# Nanobody variants against a putative two-component transcriptional regulator

The target was a putative two-component transcriptional regulator from Collimonas.

Target sequence: MKNILVVDDNPLNSNLARIILTRAGYTVHVFAGASEALRYLEKNTVDVVLTDVGMRDINGKEFCRLVKEGSHMVVPRMVAYTAFAMEEELLSIRAAGFDAVVIKPATRVQILAAVDPAS

Starting nanobody, numbered sequentially along the chain: EVQLVESGGGLVQPGGSLTLSCAASGFSFSLSIMAWYRQAPGKKRELVAGINPDGGTIYMDSVKGRFTISRDNAKNSVYLQMNSLRAEDTAVYYCAALSLINLLNKYWGQGTLVTVSS

All structures and binding outcomes were computed rather than measured, and experiments might show otherwise.

## Leu100 to Asn

In the binder's CDR3 loop, Leu100 lay against target Leu90, Val101 and Ile103 and shared a backbone hydrogen bond with Val101. Its mutation to Asn was predicted to strongly disfavor complex formation. No reliable binding pose emerged, probably because a polar amide suited this hydrophobic patch poorly. The starting design remained the current lead.

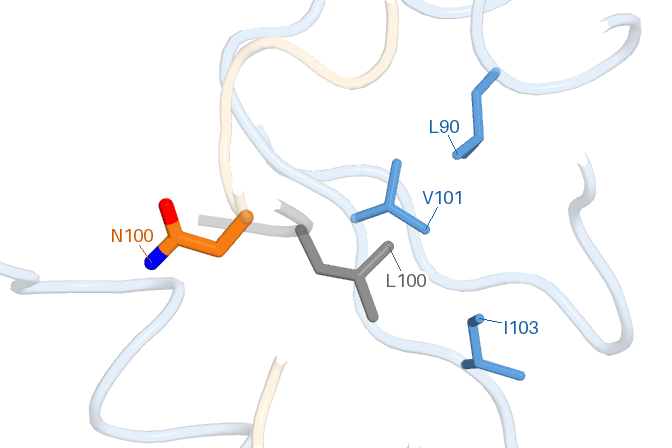
Leu100 (gray) to Asn (orange), overlaid on the earlier pose, with target Leu90, Val101 and Ile103 (blue). Dashes in these pictures mark polar contacts in a single prediction; a bond that most other predictions lack is treated as absent in the text.

## Leu104 to Ile

Binder Leu104, in CDR3, rested on target Arg94. Ile was evaluated in its place, and the prediction was neutral. It kept the contact, suggesting that either branching pattern fitted, and the current lead stood.

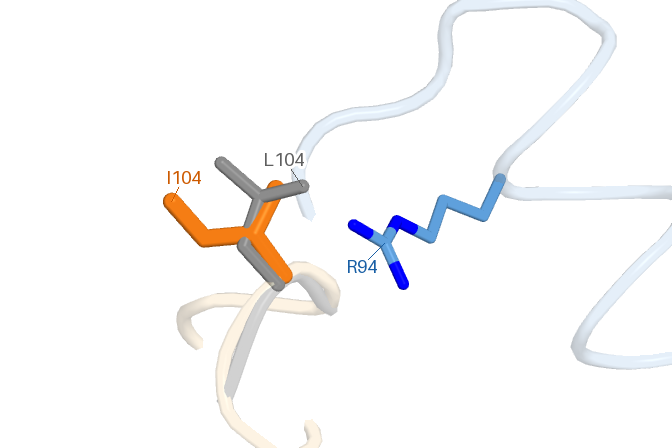
Leu104 to Ile beside target Arg94.

## Ile51 to Val

Ile51, in the binder's CDR2, only grazed target Met86. The predicted outcome of shortening it to Val was no real change in binding. Val was equally peripheral, so the lost carbon probably mattered little. Ile was retained.

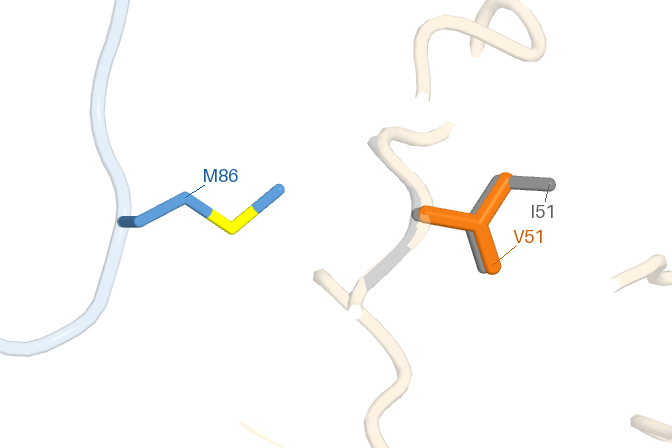
Ile51 to Val near target Met86.

## Ile58 to Leu

Binder Ile58, in CDR2, leaned on target Met86. Mutation to Leu was expected to leave complex formation essentially unaffected. Leu met the same methionine, apparently as an equivalent hydrophobic partner, and was not carried forward.

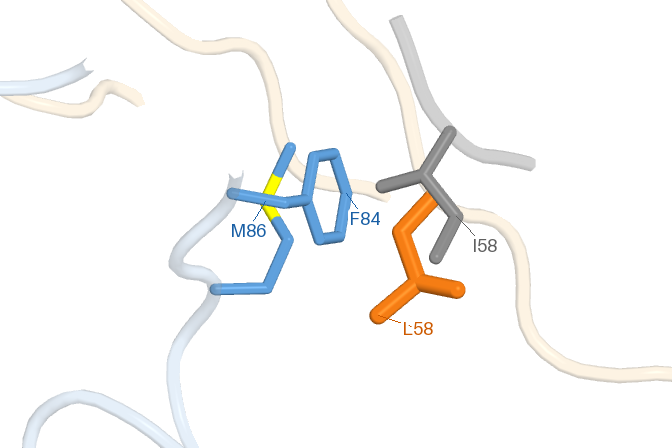
Ile58 to Leu with target Phe84 and Met86.

## Lys106 to Asn

Lys106, in the binder's CDR3, formed a salt bridge with target Glu87. Asn was evaluated there, and the computed effect on binding was unfavorable. The candidate could not be placed with confidence and was dropped. A short, neutral amide presumably could not replace the charge pairing.

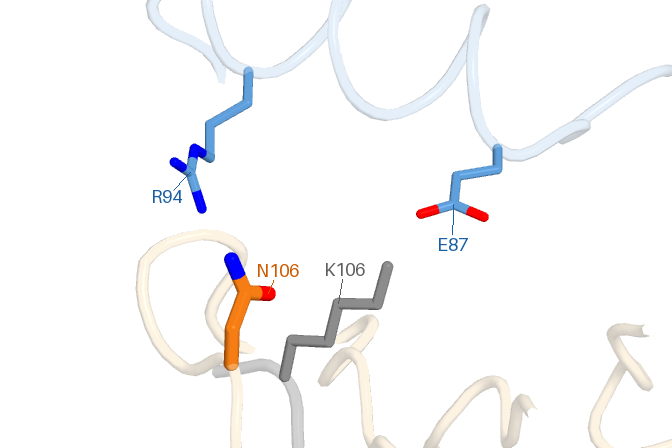
Lys106 to Asn with target Glu87 and Arg94.

## Ile101 to Gly

Binder Ile101, in CDR3, touched target Ala113 and hydrogen-bonded through its backbone to target Arg77. The predicted outcome of mutation to Gly was a large loss of binding, so Ile stayed. The pose became uncertain, perhaps because Gly both removed packing and loosened the loop.

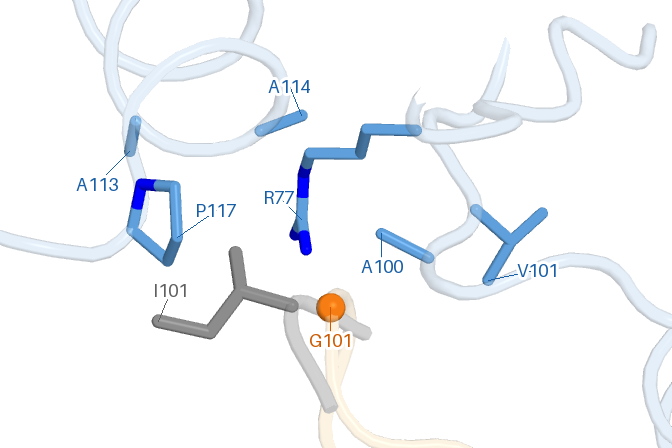
Ile101 to Gly with target Arg77, Ala113 and Ala114.

## Asn52 to Ile

Asn52, in the binder's CDR2, sat against target Met86. Mutation to Ile was predicted to disfavor complex formation sharply and was discarded. Crowding was possible, but without a dependable pose the cause remained unclear.

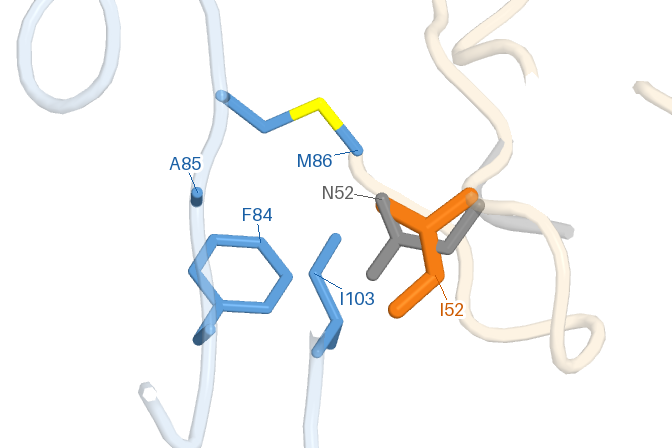
Asn52 to Ile, overlaid on the earlier pose, with target Phe84, Met86 and Ile103.

## Ile58 to Arg

Binder Ile58, which contacted target Met86, was next replaced by Arg. The computed effect on binding was strongly favorable. Arg kept that contact, reached target Phe84 and formed a salt bridge with target Glu89. Its long stem probably preserved the packing while its charged tip added what Ile and Leu could not. This candidate became the current lead.

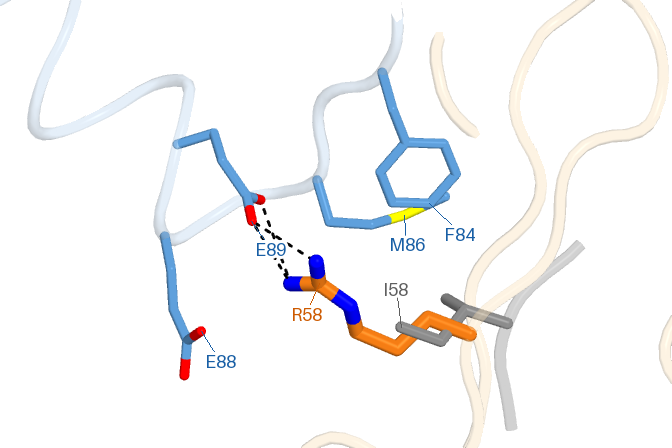
Ile58 to Arg with target Phe84, Met86 and Glu89.

## Lys106 to Leu

With Arg58 in place, binder Lys106, the salt-bridge partner of target Glu87, was changed to Leu. The predicted outcome was a large loss of binding. Leu found no stable contact, and binder Leu31, Ile33 and Leu98 lost their packing against target Gln110, Met86 and Glu87, respectively. Both neutral replacements thus suggested a need for positive charge, and Lys was kept.

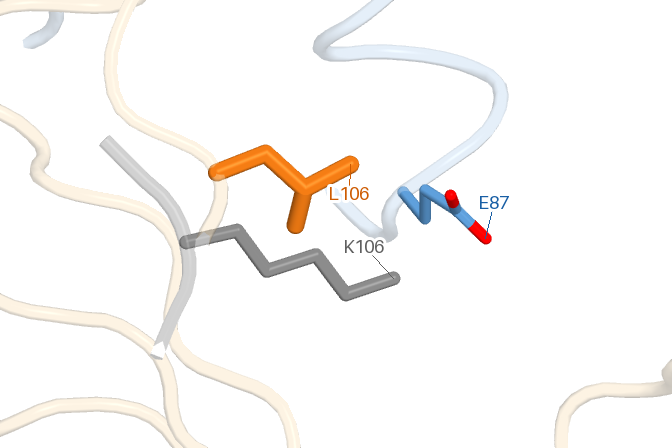
Lys106 to Leu near target Glu87.

## Gly56 to Ala

Gly56, in the binder's CDR2, lightly brushed target Phe84 and Met86. Mutation to Ala was expected to disfavor complex formation and was not adopted. Ala made no lasting contact, binder Arg58 lost its bridge to target Glu89, and binder Ile33 and Leu98 parted from target Met86 and Glu87. The loop may have needed a backbone shape most accessible to Gly.

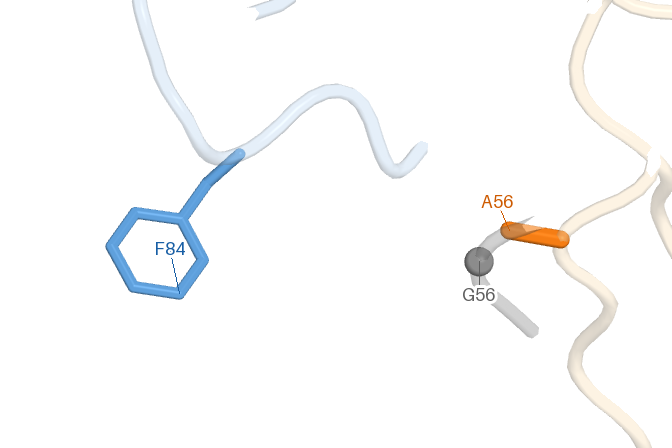
Gly56 to Ala near target Phe84.

## Leu100 to Asn alongside Arg58

Binder Leu100 still covered target Leu90, Val101 and Ile103 in the current lead. Asn was evaluated in this background, and the prediction was strongly unfavorable. Again no trustworthy pose resulted, suggesting that the added salt bridge could not offset losing this hydrophobic anchor. Leu stayed.

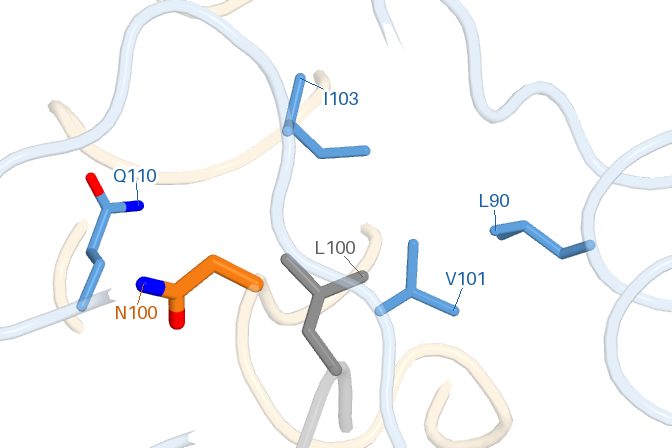
Leu100 to Asn with target Leu90, Val101 and Ile103.

## Asp54 to Asn

Binder Asp54, in CDR2, made only glancing contact with target Pro105. The predicted outcome of mutation to Asn was a large gain in binding. Asn skimmed target Ile103, Lys104 and Pro105, contacts too slight to explain the gain alone. Removing a negative charge near backbone carbonyls may have helped. This candidate, carrying Arg58 and Asn54, became the current lead.

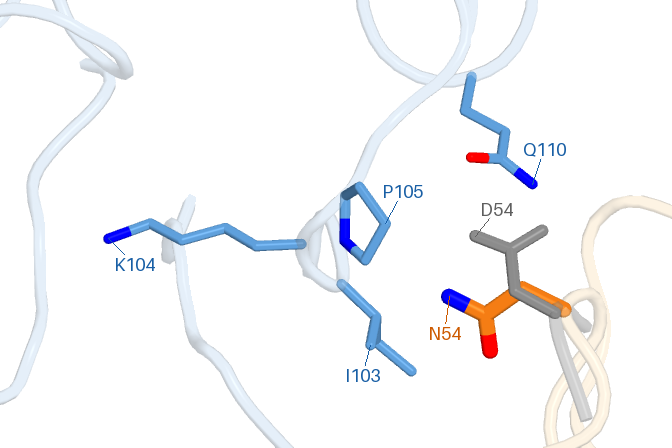
Asp54 to Asn with target Ile103, Lys104, Pro105 and Gln110.

## Ile101 to Trp

Binder Ile101 contacted target Ala113 and, through its backbone, target Arg77. Mutation to Trp was predicted to disfavor complex formation. The hydrogen bond survived, but the Ala113 packing did not. Binder Ile33 gained target Ala85, while binder Leu31 and Asn52 lost target Ala113 and Met86. With Gly also disfavored, the site seemed to prefer a medium-sized side chain, and Ile was retained.

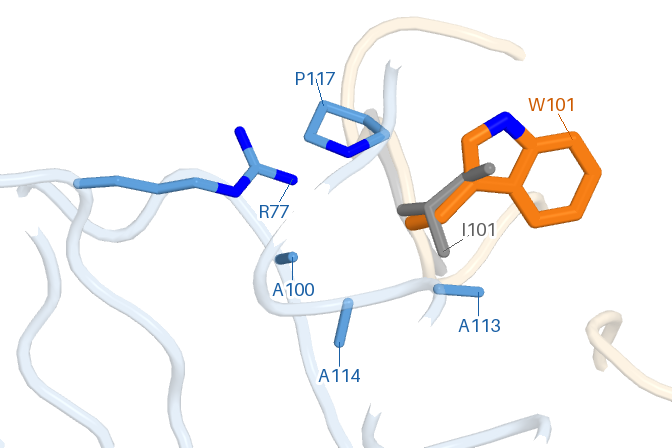
Ile101 to Trp with target Arg77, Ala113 and Ala114.

## Ile33 to Pro

Ile33, in the binder's CDR1, nestled against target Met86 and Leu90. Pro was evaluated there, and the computed effect was strongly unfavorable. The candidate lacked a reliable pose and was set aside. Pro, which restricts the backbone and lacks an amide hydrogen, may have distorted the local structure.

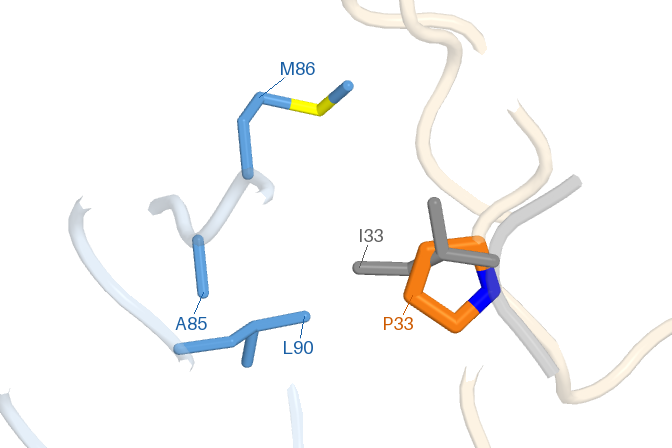
Ile33 to Pro with target Ala85, Met86 and Leu90.

## Leu103 to Tyr

Binder Leu103, in CDR3, fitted among target Arg94, Phe98, Asp99, Ala100 and Val101, pairing backbones with Asp99. The predicted outcome of mutation to Tyr was a loss of binding, so Leu stayed. Tyr kept the pairing and added a backbone hydrogen bond to Arg94, but packed only against Asp99, suggesting that its ring did not fit the pocket. Binder Ile101 gained target Ala114 and binder Leu104 gained target Ala100 and Val101, while binder Leu31 lost target Ala113.

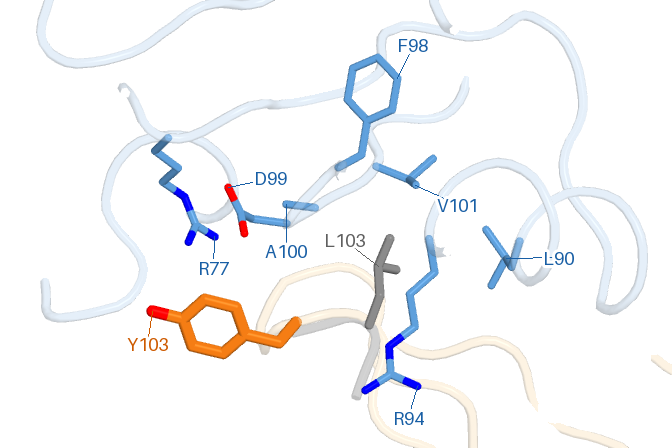
Leu103 to Tyr with target Arg94, Phe98, Asp99 and Val101.

## Leu98 to Arg

Leu98, in the binder's CDR3, lay against target Glu87 and Leu90. Mutation to Arg was predicted to favor complex formation. Arg still touched Leu90 and formed a salt bridge with Glu87. That pairing apparently outweighed both the nearby positive charge of target Arg94 and the loss of a hydrogen bond from binder framework residue Tyr37 to Glu87. Arg98 joined Arg58 and Asn54 in the current lead.

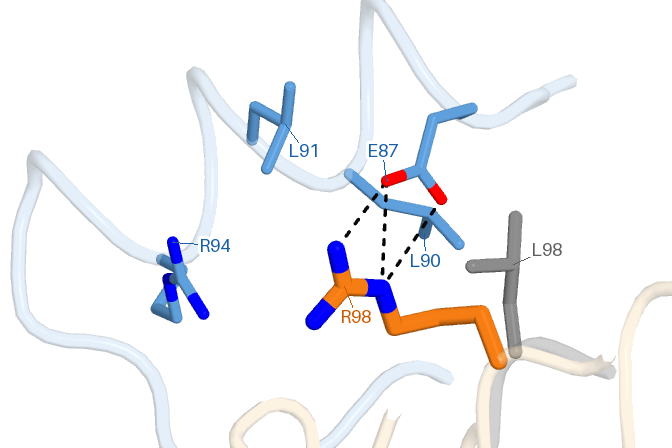
Leu98 to Arg with target Glu87, Leu90 and Arg94.

## Leu103 to Arg

Binder Leu103 still occupied the pocket formed by target Arg94 and Phe98 through Val101. Arg was evaluated there, and the prediction was unfavorable. It formed a salt bridge with target Asp99 and backbone hydrogen bonds to Asp99 and Arg94, while binder Leu104 gained target Ala100 and Val101. As with Tyr, the new contacts probably could not repay the lost hydrophobic packing, and the current lead stood.

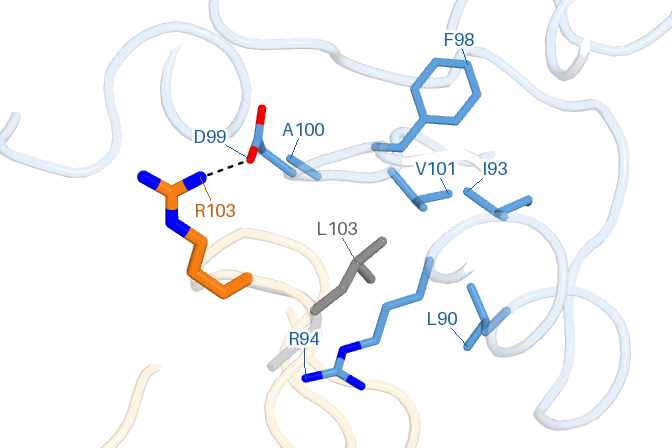
Leu103 to Arg with target Arg94, Phe98, Asp99 and Val101.

## Asn52 to Val

Binder Asn52 now touched target Met86 and Ile103. The predicted outcome of mutation to Val was no real change in binding, and Asn was kept. Val held both contacts and added target Phe84. Binder Asn54 meanwhile traded hydrogen bonds with target Gln110 and the Ile103 backbone for one with the target Lys104 backbone, so gains and losses may have cancelled. Val perhaps fitted where the larger Ile had not, although their backgrounds differed.

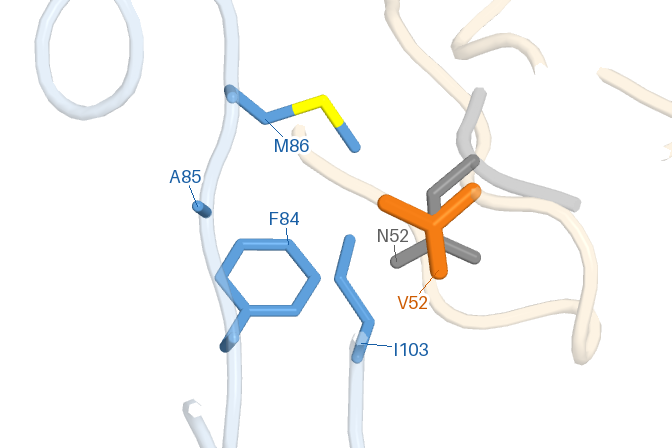
Asn52 to Val with target Phe84, Met86 and Ile103.

## Asp54 to Asn, Ile58 to Arg and Leu98 to Arg together

The best-ranked design combined these three mutations. It had a confidently modelled interface and was predicted to bind far better than the starting nanobody.

Final sequence: EVQLVESGGGLVQPGGSLTLSCAASGFSFSLSIMAWYRQAPGKKRELVAGINPNGGTRYMDSVKGRFTISRDNAKNSVYLQMNSLRAEDTAVYYCAARSLINLLNKYWGQGTLVTVSS

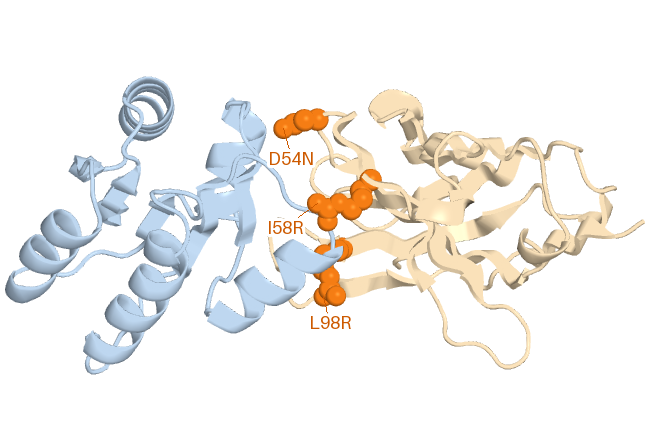
The whole complex, with the target pale blue, the binder pale orange and its mutated side chains Asn54, Arg58 and Arg98 as orange spheres.

The predictions favored a binder with medium-sized aliphatic side chains at the core of the interface: Leu100 on target Leu90, Val101 and Ile103, Leu103 beside target Phe98, Ile101 against target Ala113 and Ala114, and Ile33 on target Met86 and Leu90. Hydrogen bonds from the CDR3 backbone to target Arg77, Asp99 and Val101 accompanied this packing.

Around the core, they favored long, positive side chains facing glutamates, with binder Arg58 at target Glu89 and binder Arg98 and Lys106 at target Glu87. Binder position 54 preferred neutral Asn, which in the final model hydrogen-bonded to target Gln110 and the backbone of target Ile103 and Pro105.

Conservative exchanges at binder positions 51 and 104 made little predicted difference. The changes to avoid were a polar amide at 100, Gly or Trp at 101, Tyr or Arg at 103, loss of charge at 106, Pro at 33, Ile at 52 and even an added methyl group at 56.